# A minibinder at the surface of beta-1,4-galactosyltransferase

The starting design is a 63-residue minibinder that rests its helix and several strands against a largely helical surface of beta-1,4-galactosyltransferase. All structures and binding effects described here are computed, and none has been measured.

Target sequence: MIFVTVGTHYQGFERLIKKMDEIAGRISDEVIMQIGFTQYEPKNAKWFRFLEREEDILELYKKSDVIVAHAGAGTLLTALSFGKPIVVVPRLKKFGEHVDDQQLELAEALESMGKAIAVYDIEKLEDALKRAMSMKFRPLKRNRKLVNFLKEYVRGLET

Starting binder sequence: MKVIRVGNRALVIEKYEDHYDLYPIVSDGEDSFSSGKIRVKSLELLEIFAQNFLELAENSKRL

Backbone model:
């Protein structure tokens, strides 16, 4: 299963949703799309805008073989934290998809870390999707300082 | 509430009785933006998300 998500941002992401709908019409893989506020409604895949329970969204990440996503920090953190292959398409200011180009920073960072395939030209999305389906991600390196910080916070100790 | 800060990015962590809420924040010097809330129900998941945030934010500084 391929999970496509543009998150819950108030701006739509038609460039990604339309292209993934075209791809869904040409492939046999199950595609499920969270389209948020995107006005275009997919014709070749199951879709929804929002789910009431966050647990139901997390189950989609867990069931997915590949995540195709905008470069929202919450979306990327969730995909990374379930160890899923990621194709990331950053929202761009020039297309009116975001107020600035902050998503470019996260997309480039993930790509440089070897954690995602970043797609800047939407016409390259299908090839990136095929490559991501064979990717293997490196295990998360444990940060001992951070772990100790979080354990102290959970126990009510403040630093 | 605790905050993990890396440059212009932060992860705000709020502890509740049965879960944690995580808020990724980014600032452009004038405004701060949240990209949504993440709810996790265990310390293990909190640690995984926070470690991924730290790594991602540290690498975004190179851009």
């Amino acid at each position: 299963m391929i999970f496509v998500t543009v998150g819950t941002h108030y701006q739509g992401f038609e460039r990604l949703i339309k292209k993934m709908d075209e791809i869904a019409g040409r492939i046999s893989d199950e595609v499920i799309m969270q389209i948020g506020f995107t006005q275009y409604e997919p014709k070749n895949a199951k879709w929804f805008r929002f789910l009431e329970r966050e647990e139901d969204i997390l189950e989609l990440y867990k069931k997915s073989d590949v995540i195709v996503a905008h470069a929202g920090a919450g979306t990327l953190l969730t995909a990374l934290s379930f160890g899923k292959p990621i194709v990331v398409v950053p929202r761009l200011k020039k297309f009116g998809e975001h107020v600035d180009d902050q998503q470019l920073e996260l997309a480039e960072a993930l790509e440089s870390m070897g954690k995602a395939i970043a797609v800047y030209d939407i016409e390259k999305l299908e090839d990136a999707l095929k490559r991501a389906m064979s990717m293997k991600f490196r295990p998360l390196k444990r940060n001992r300082k951070l772990v100790n910080f979080l354990k102290e916070y959970v126990r009510g100790l403040e630093t | 509430m605790k905050v993990i800060r890396v440059g212009n990015r932060a992860l705000v962590i709020e502890k509740y009785e049965d879960h944690y809420d995580l808020y990724p924040i980014v600032s452009d010097g004038e405004d701060s933006f949240s990209s949504g809330k993440i709810r996790v129900k265990s310390l293990e998941l909190l640690e995984i998300f926070a470690q991924n945030f730290l790594e991602l934010a540290e690498n975004s500084k190179r851009l």

The binder's helix runs across the target's Leu77, Ser81, Leu106, Met113 and Leu146, while its strands reach Phe149, Tyr153 and Val154 on one side and Gln102 and Glu105 on the other. Each trial mutates the binder and is compared with the best design so far.

## The strands and the helix face

Trial 1 changes Lys2 to Leu and Arg39 to Asn. Lys2 lies against the target's Phe149 and Tyr153, and Arg39 against its Glu54. The pair is predicted to boost binding greatly and is carried forward. Leu2 keeps both aromatic neighbors and adds a backbone hydrogen bond to Tyr153, while Asn39 forms one to Glu54. Shedding positive charge may help, but the two effects cannot be separated.

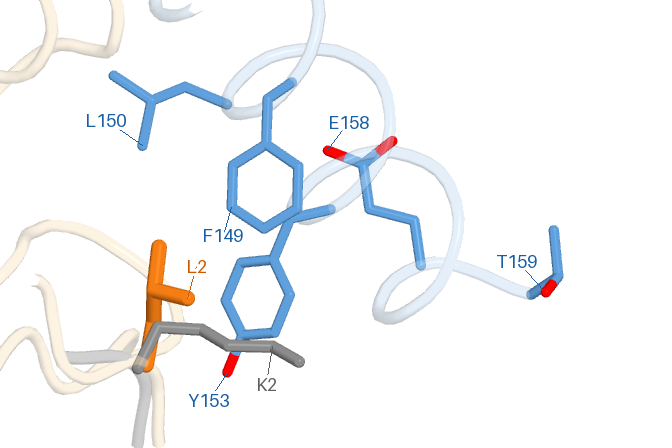
Lys2 to Leu near the target's Phe149 and Tyr153, with the old side chain gray, the new one orange and target residues blue. Throughout, dashed lines are the polar contacts of just the one model drawn; the text goes by what most predictions agree on, which may be fewer bonds.

Trial 2 changes Leu56 to Glu, at a helix position touching the target's Leu106 and Leu110. This is predicted to diminish binding severely, and it is dropped. No reliable bound arrangement emerges, probably because a carboxylate is costly to bury among leucines.

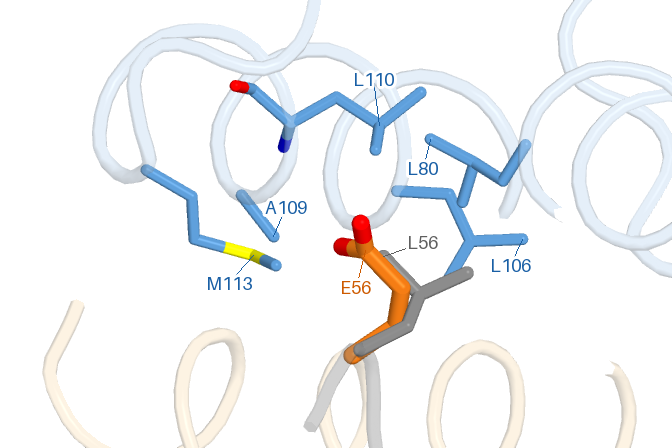
Leu56 to Glu, overlaid on the earlier pose near the target's Leu106, Leu110 and Met113.

Trial 3 combines Arg9 to Asn with Phe53 to Ser. Arg9 forms a salt bridge with the target's Glu105 and touches Leu106, and Phe53 rests on Leu77. The combination is predicted to diminish binding sharply and is discarded. Its placement on the target is uncertain. Losing the charge pair, the ring or both could be responsible.

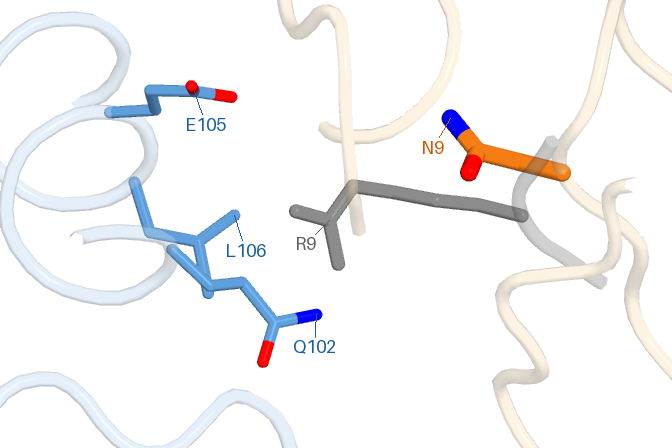
Arg9 to Asn beside the target's Gln102, Glu105 and Leu106.

Trial 4 makes two helix mutations, Asn52 to Val and Leu54 to Lys. Asn52 touches the target's Leu80 and Leu140 and hydrogen-bonds to Ser81, while Leu54 meets Leu146. Together they are predicted to diminish binding greatly, so neither is kept. The variant has no dependable pose. Valine cannot make the side-chain hydrogen bond and lysine brings charge to a nonpolar contact, and either may hurt.

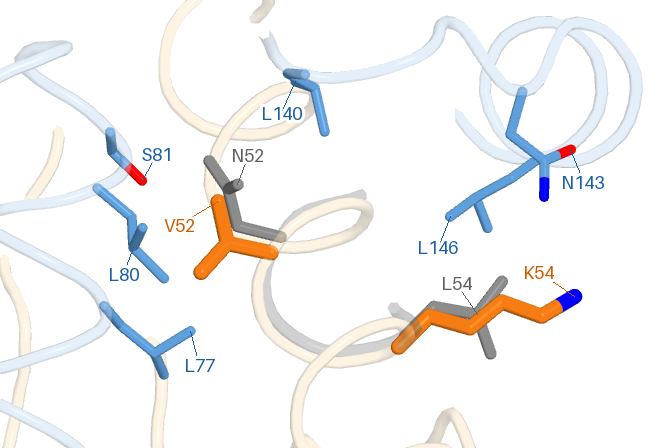
Asn52 to Val and Leu54 to Lys, overlaid on the earlier pose near the target's Leu80, Ser81 and Leu146.

## The helix start and a neighboring loop

Trial 5 changes Leu43 to Phe, where the leucine only grazes the target's Lys151 and Val154. The mutation is predicted to diminish binding and is set aside. Phe43 sits against Leu150, Lys151 and Val154, but the binder's Leu54 loses Leu146 and its Gln51 changes partners. The larger ring may nudge the helix out of position.

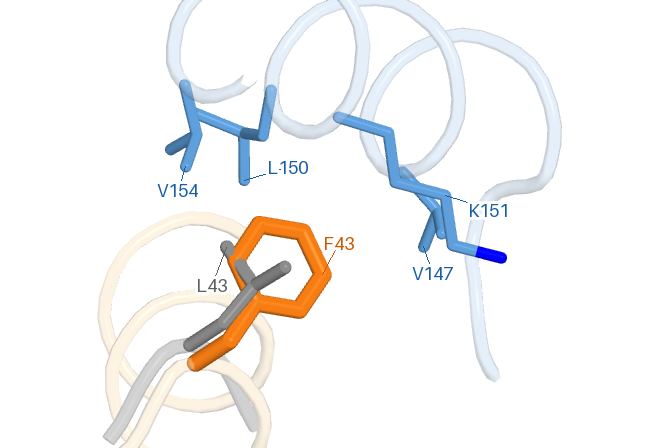
Leu43 to Phe among the target's Val147, Leu150, Lys151 and Val154.

Trial 6 pairs Leu43 to Phe with Gly36 to Ala, at a loop position with no lasting target contact. This variant is predicted to diminish binding and is not retained. Ala36 brushes the target's Thr8, and the shifts from trial 5 recur, suggesting that the alanine does little to offset the ring.

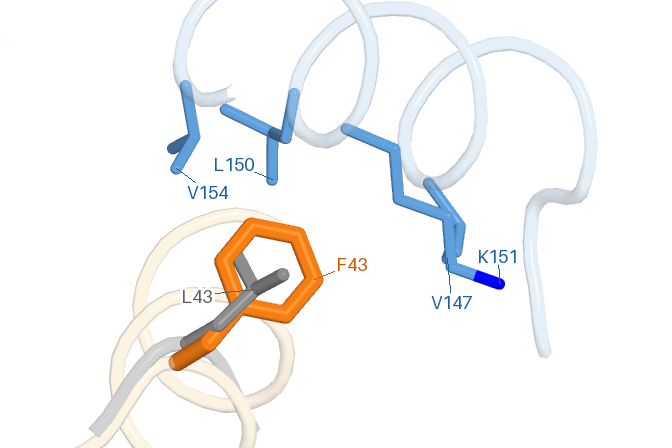
Leu43 to Phe beside the target's Leu150, Lys151 and Val154.

## The helix from Ser81 to Met113

Trial 7 changes Ser35 to Glu, Phe49 to Tyr and Ser60 to Val. Phe49 lies on the target's Leu77, Thr78 and Ser81. Ser35 lightly touches Ala73 and Gly74, and Ser60 skims Glu105, Leu106 and Ala109. The set is predicted to boost binding and becomes the best design so far. Tyr49 preserves the ring contacts and hydrogen-bonds to Ser81, as the binder's Asn52 gives up that bond. Glu35 bonds to the Ala73 backbone, and Val60 settles against Glu105 and Leu106. Any of these could contribute.

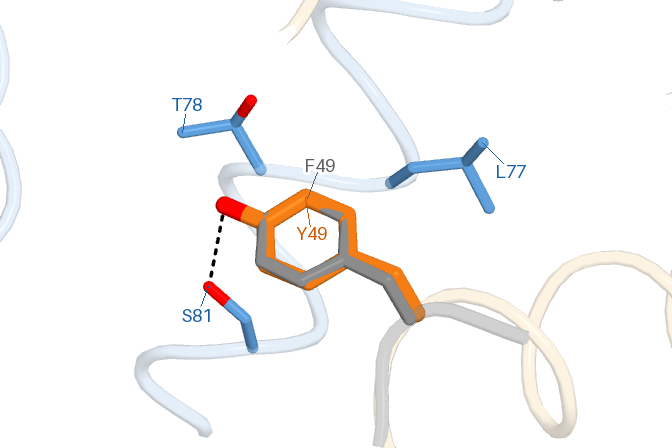
Phe49 to Tyr against the target's Leu77, Thr78 and Ser81.

Trial 8 changes Ile38 to Leu and Asn52 to Ile. Ile38 contacts the target's Gly74 and Leu77, and Asn52 contacts Leu80. The pair is predicted to diminish binding and is dropped. Leu38 keeps the same partners, and Ile52 spreads across Leu77, Leu80, Ser81 and Leu140. However, the binder's Tyr49 loses its hydrogen bond and Phe53 loses Leu77, so the branched side chain may crowd its neighbors.

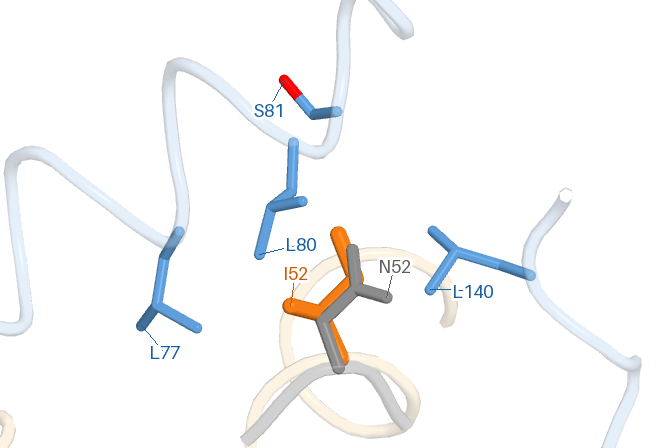
Asn52 to Ile among the target's Leu77, Leu80, Ser81 and Leu140.

Trial 9 changes Phe53 to Met at the contact with the target's Leu77. The substitution is predicted to diminish binding greatly, and Phe53 stays. Met53 still reaches Leu77, so the contacts do not explain the loss. A rigid ring may fill this space or support the binder's fold better than a flexible chain.

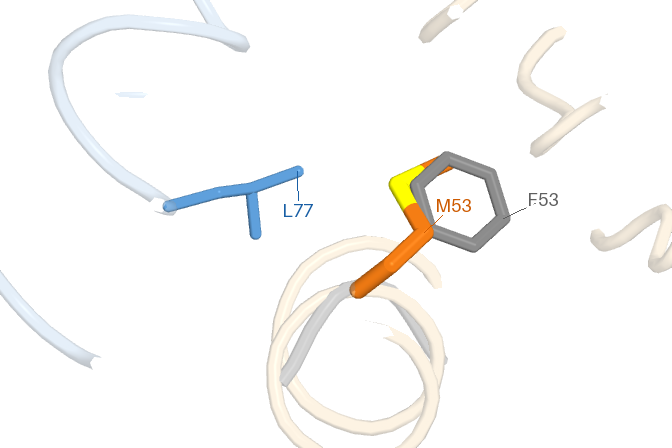
Phe53 to Met next to the target's Leu77.

Trial 10 combines Tyr49 to Trp, Leu56 to Ile and Asn59 to His. Tyr49 covers the target's Leu77, Thr78 and Ser81; Leu56 meets Leu106, Ala109 and Leu110; and Asn59 touches Met113. The three are predicted to diminish binding sharply and are discarded. Trp49 retains the tyrosine's contacts, and His59 gains a hydrogen bond to Ser112. Ile56 trades Leu106 and Ala109 for Met113, and Val60 also loses Leu106. Uncovering that leucine is a plausible cause, though no mutation is isolated.

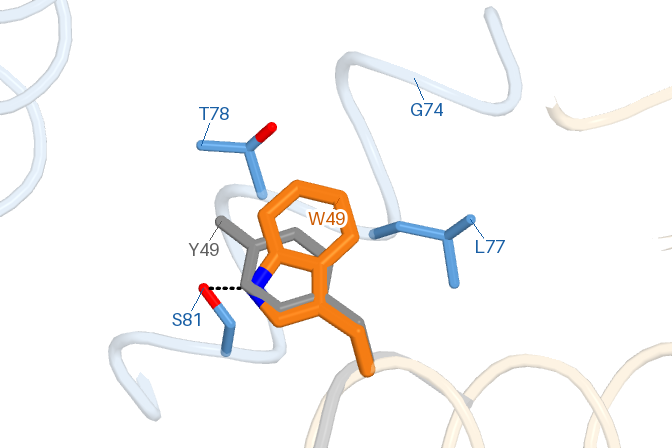
Tyr49 to Trp beside the target's Gly74, Leu77, Thr78 and Ser81.

Trial 11 changes Phe53 to Asn, again opposite the target's Leu77. It is predicted to diminish binding severely and is not kept. No well-defined complex results. Taken with the methionine variant, this suggests that the site needs the ring's size and shape as well as nonpolar character.

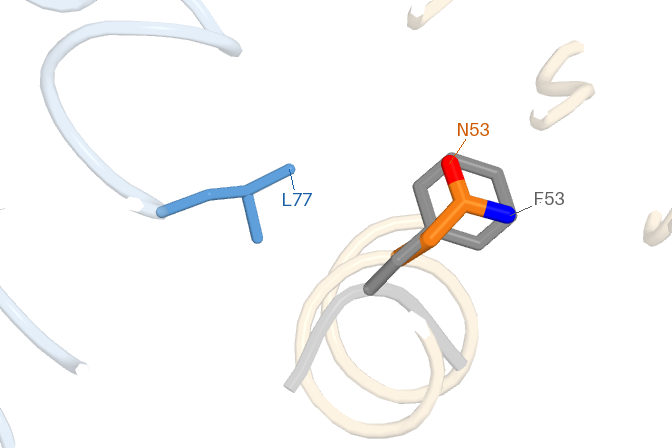
Phe53 to Asn, overlaid on the earlier pose beside the target's Leu77.

## Along the target's Leu146 to Val154 helix

Trial 12 changes Leu2 to Ala, where the leucine touches the target's Phe149 and Tyr153. Predicted binding is essentially unchanged, and Leu2 remains. Ala2 keeps both contacts and the backbone hydrogen bond to Tyr153, so side-chain size seems to matter little here.

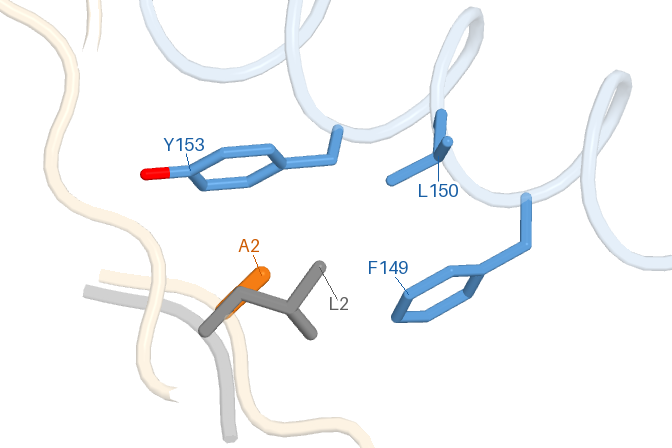
Leu2 to Ala near the target's Phe149, Leu150 and Tyr153.

Trial 13 changes Leu54 to Phe and Leu56 to Thr. Leu54 now only grazes the target's Asn143 and Leu146, while Leu56 lies on Leu106, Ala109 and Leu110. The pair is predicted to diminish binding greatly and is dropped. The binder's position cannot be established with confidence. Threonine may cover the leucine patch poorly, and phenylalanine may be too bulky.

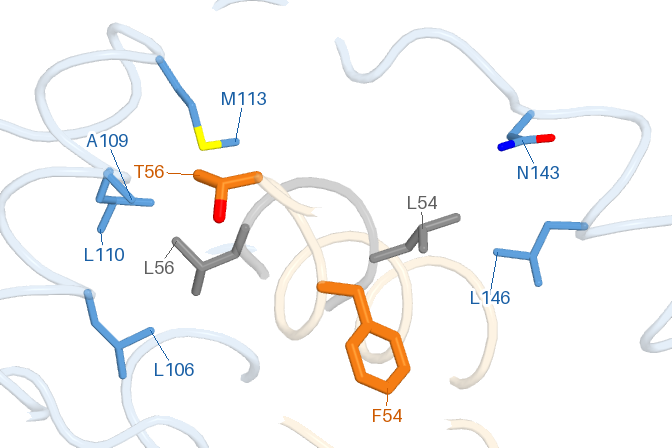
Leu54 to Phe and Leu56 to Thr, overlaid on the earlier pose near the target's Leu106, Leu110 and Leu146.

Trial 14 changes Leu54 to Val alone, at the same light contact with the target's Asn143 and Leu146. This is predicted to boost binding and is carried forward. Val54 rests on Leu146, the binder's Gln51 shifts from Arg142 to Val147, and its Glu55 gains a salt bridge with Lys115. The shorter side chain may let the helix seat better, although Val60 loses Leu106.

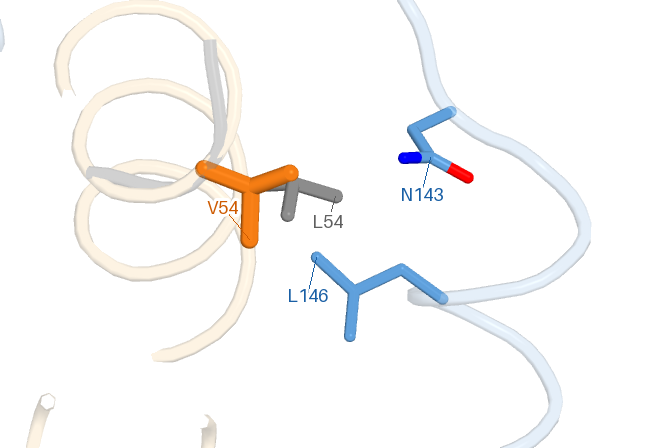
Leu54 to Val beside the target's Asn143 and Leu146.

Trial 15 combines Ile25 to Gly, Gly36 to Ala and Ala50 to Ser. Neither Ile25 nor Gly36 holds a steady target contact, and Ala50 skims the target's Leu146 and Leu150. The set is predicted to diminish binding and is left out. Ser50 remains marginal, Ala36 brushes Gly74, and Glu35 loses its packing against Ala73 while gaining a hydrogen bond to the target's His9. Glycine may loosen the strand, or the hydroxyl may suit the leucines poorly.

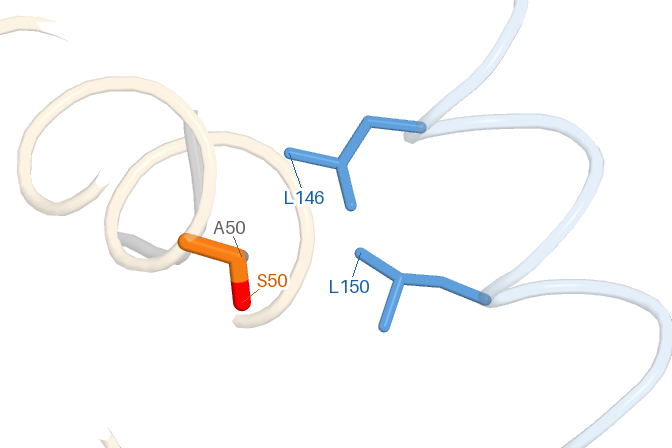
Ala50 to Ser near the target's Leu146 and Leu150.

Trial 16 pairs Leu22 to Ala with Leu43 to Phe. Leu22 has no persistent target partner, and Leu43 lightly touches the target's Lys151 and Val154. The variant is predicted to diminish binding and is discarded. Phe43 again adds Leu150, while the binder's Ile38 loses Gly74 and Leu77. The ring is a likely contributor, given trial 5, but trimming Leu22 could also weaken the fold.

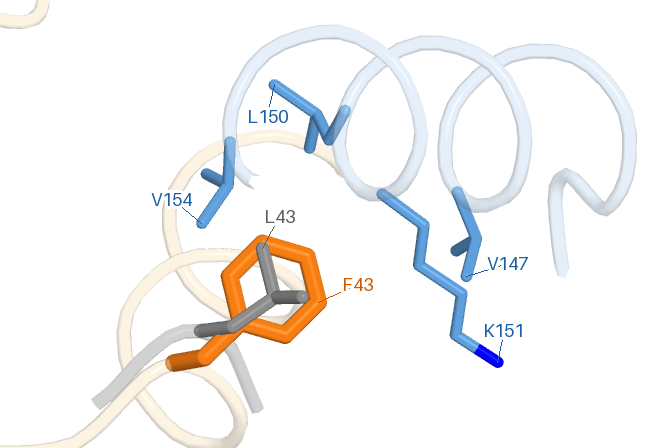
Leu43 to Phe against the target's Leu150, Lys151 and Val154.

## The whole interface

The best design overall comes from trial 14 and carries Lys2 to Leu, Ser35 to Glu, Arg39 to Asn, Phe49 to Tyr, Leu54 to Val and Ser60 to Val. It is predicted to bind far better than the starting design, with a confidently modelled interface.

Final binder sequence: MLVIRVGNRALVIEKYEDHYDLYPIVSDGEDSFSEGKINVKSLELLEIYAQNFVELAENVKRL

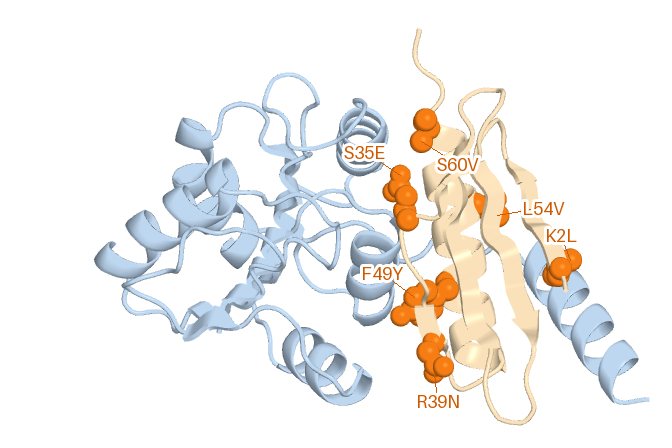
The final complex, with the target pale blue, the binder pale orange and side chains that differ from the start as orange spheres.

The predictions favor a binder helix with closely fitted nonpolar side chains: Phe53 on the target's Leu77, Leu56 on Leu106, Ala109 and Leu110, and a compact Val54 on Leu146. Binder position 2 accepts either Leu or Ala. Around this core, the favored design pairs Tyr49 with the target's Ser81, Arg9 with Glu105, Glu55 with Lys115 and Glu35 with the Ala73 backbone, although none of these is tested alone.

The predictions disfavor replacing the ring at binder position 53, placing charge at 56 or enlarging 43 to Phe. Beta-branched residues at 52 or 56, and Lys or Phe at 54, also fare poorly, though only in combinations. On this target, added contacts are not enough to improve predicted binding, and they often come at the expense of existing ones.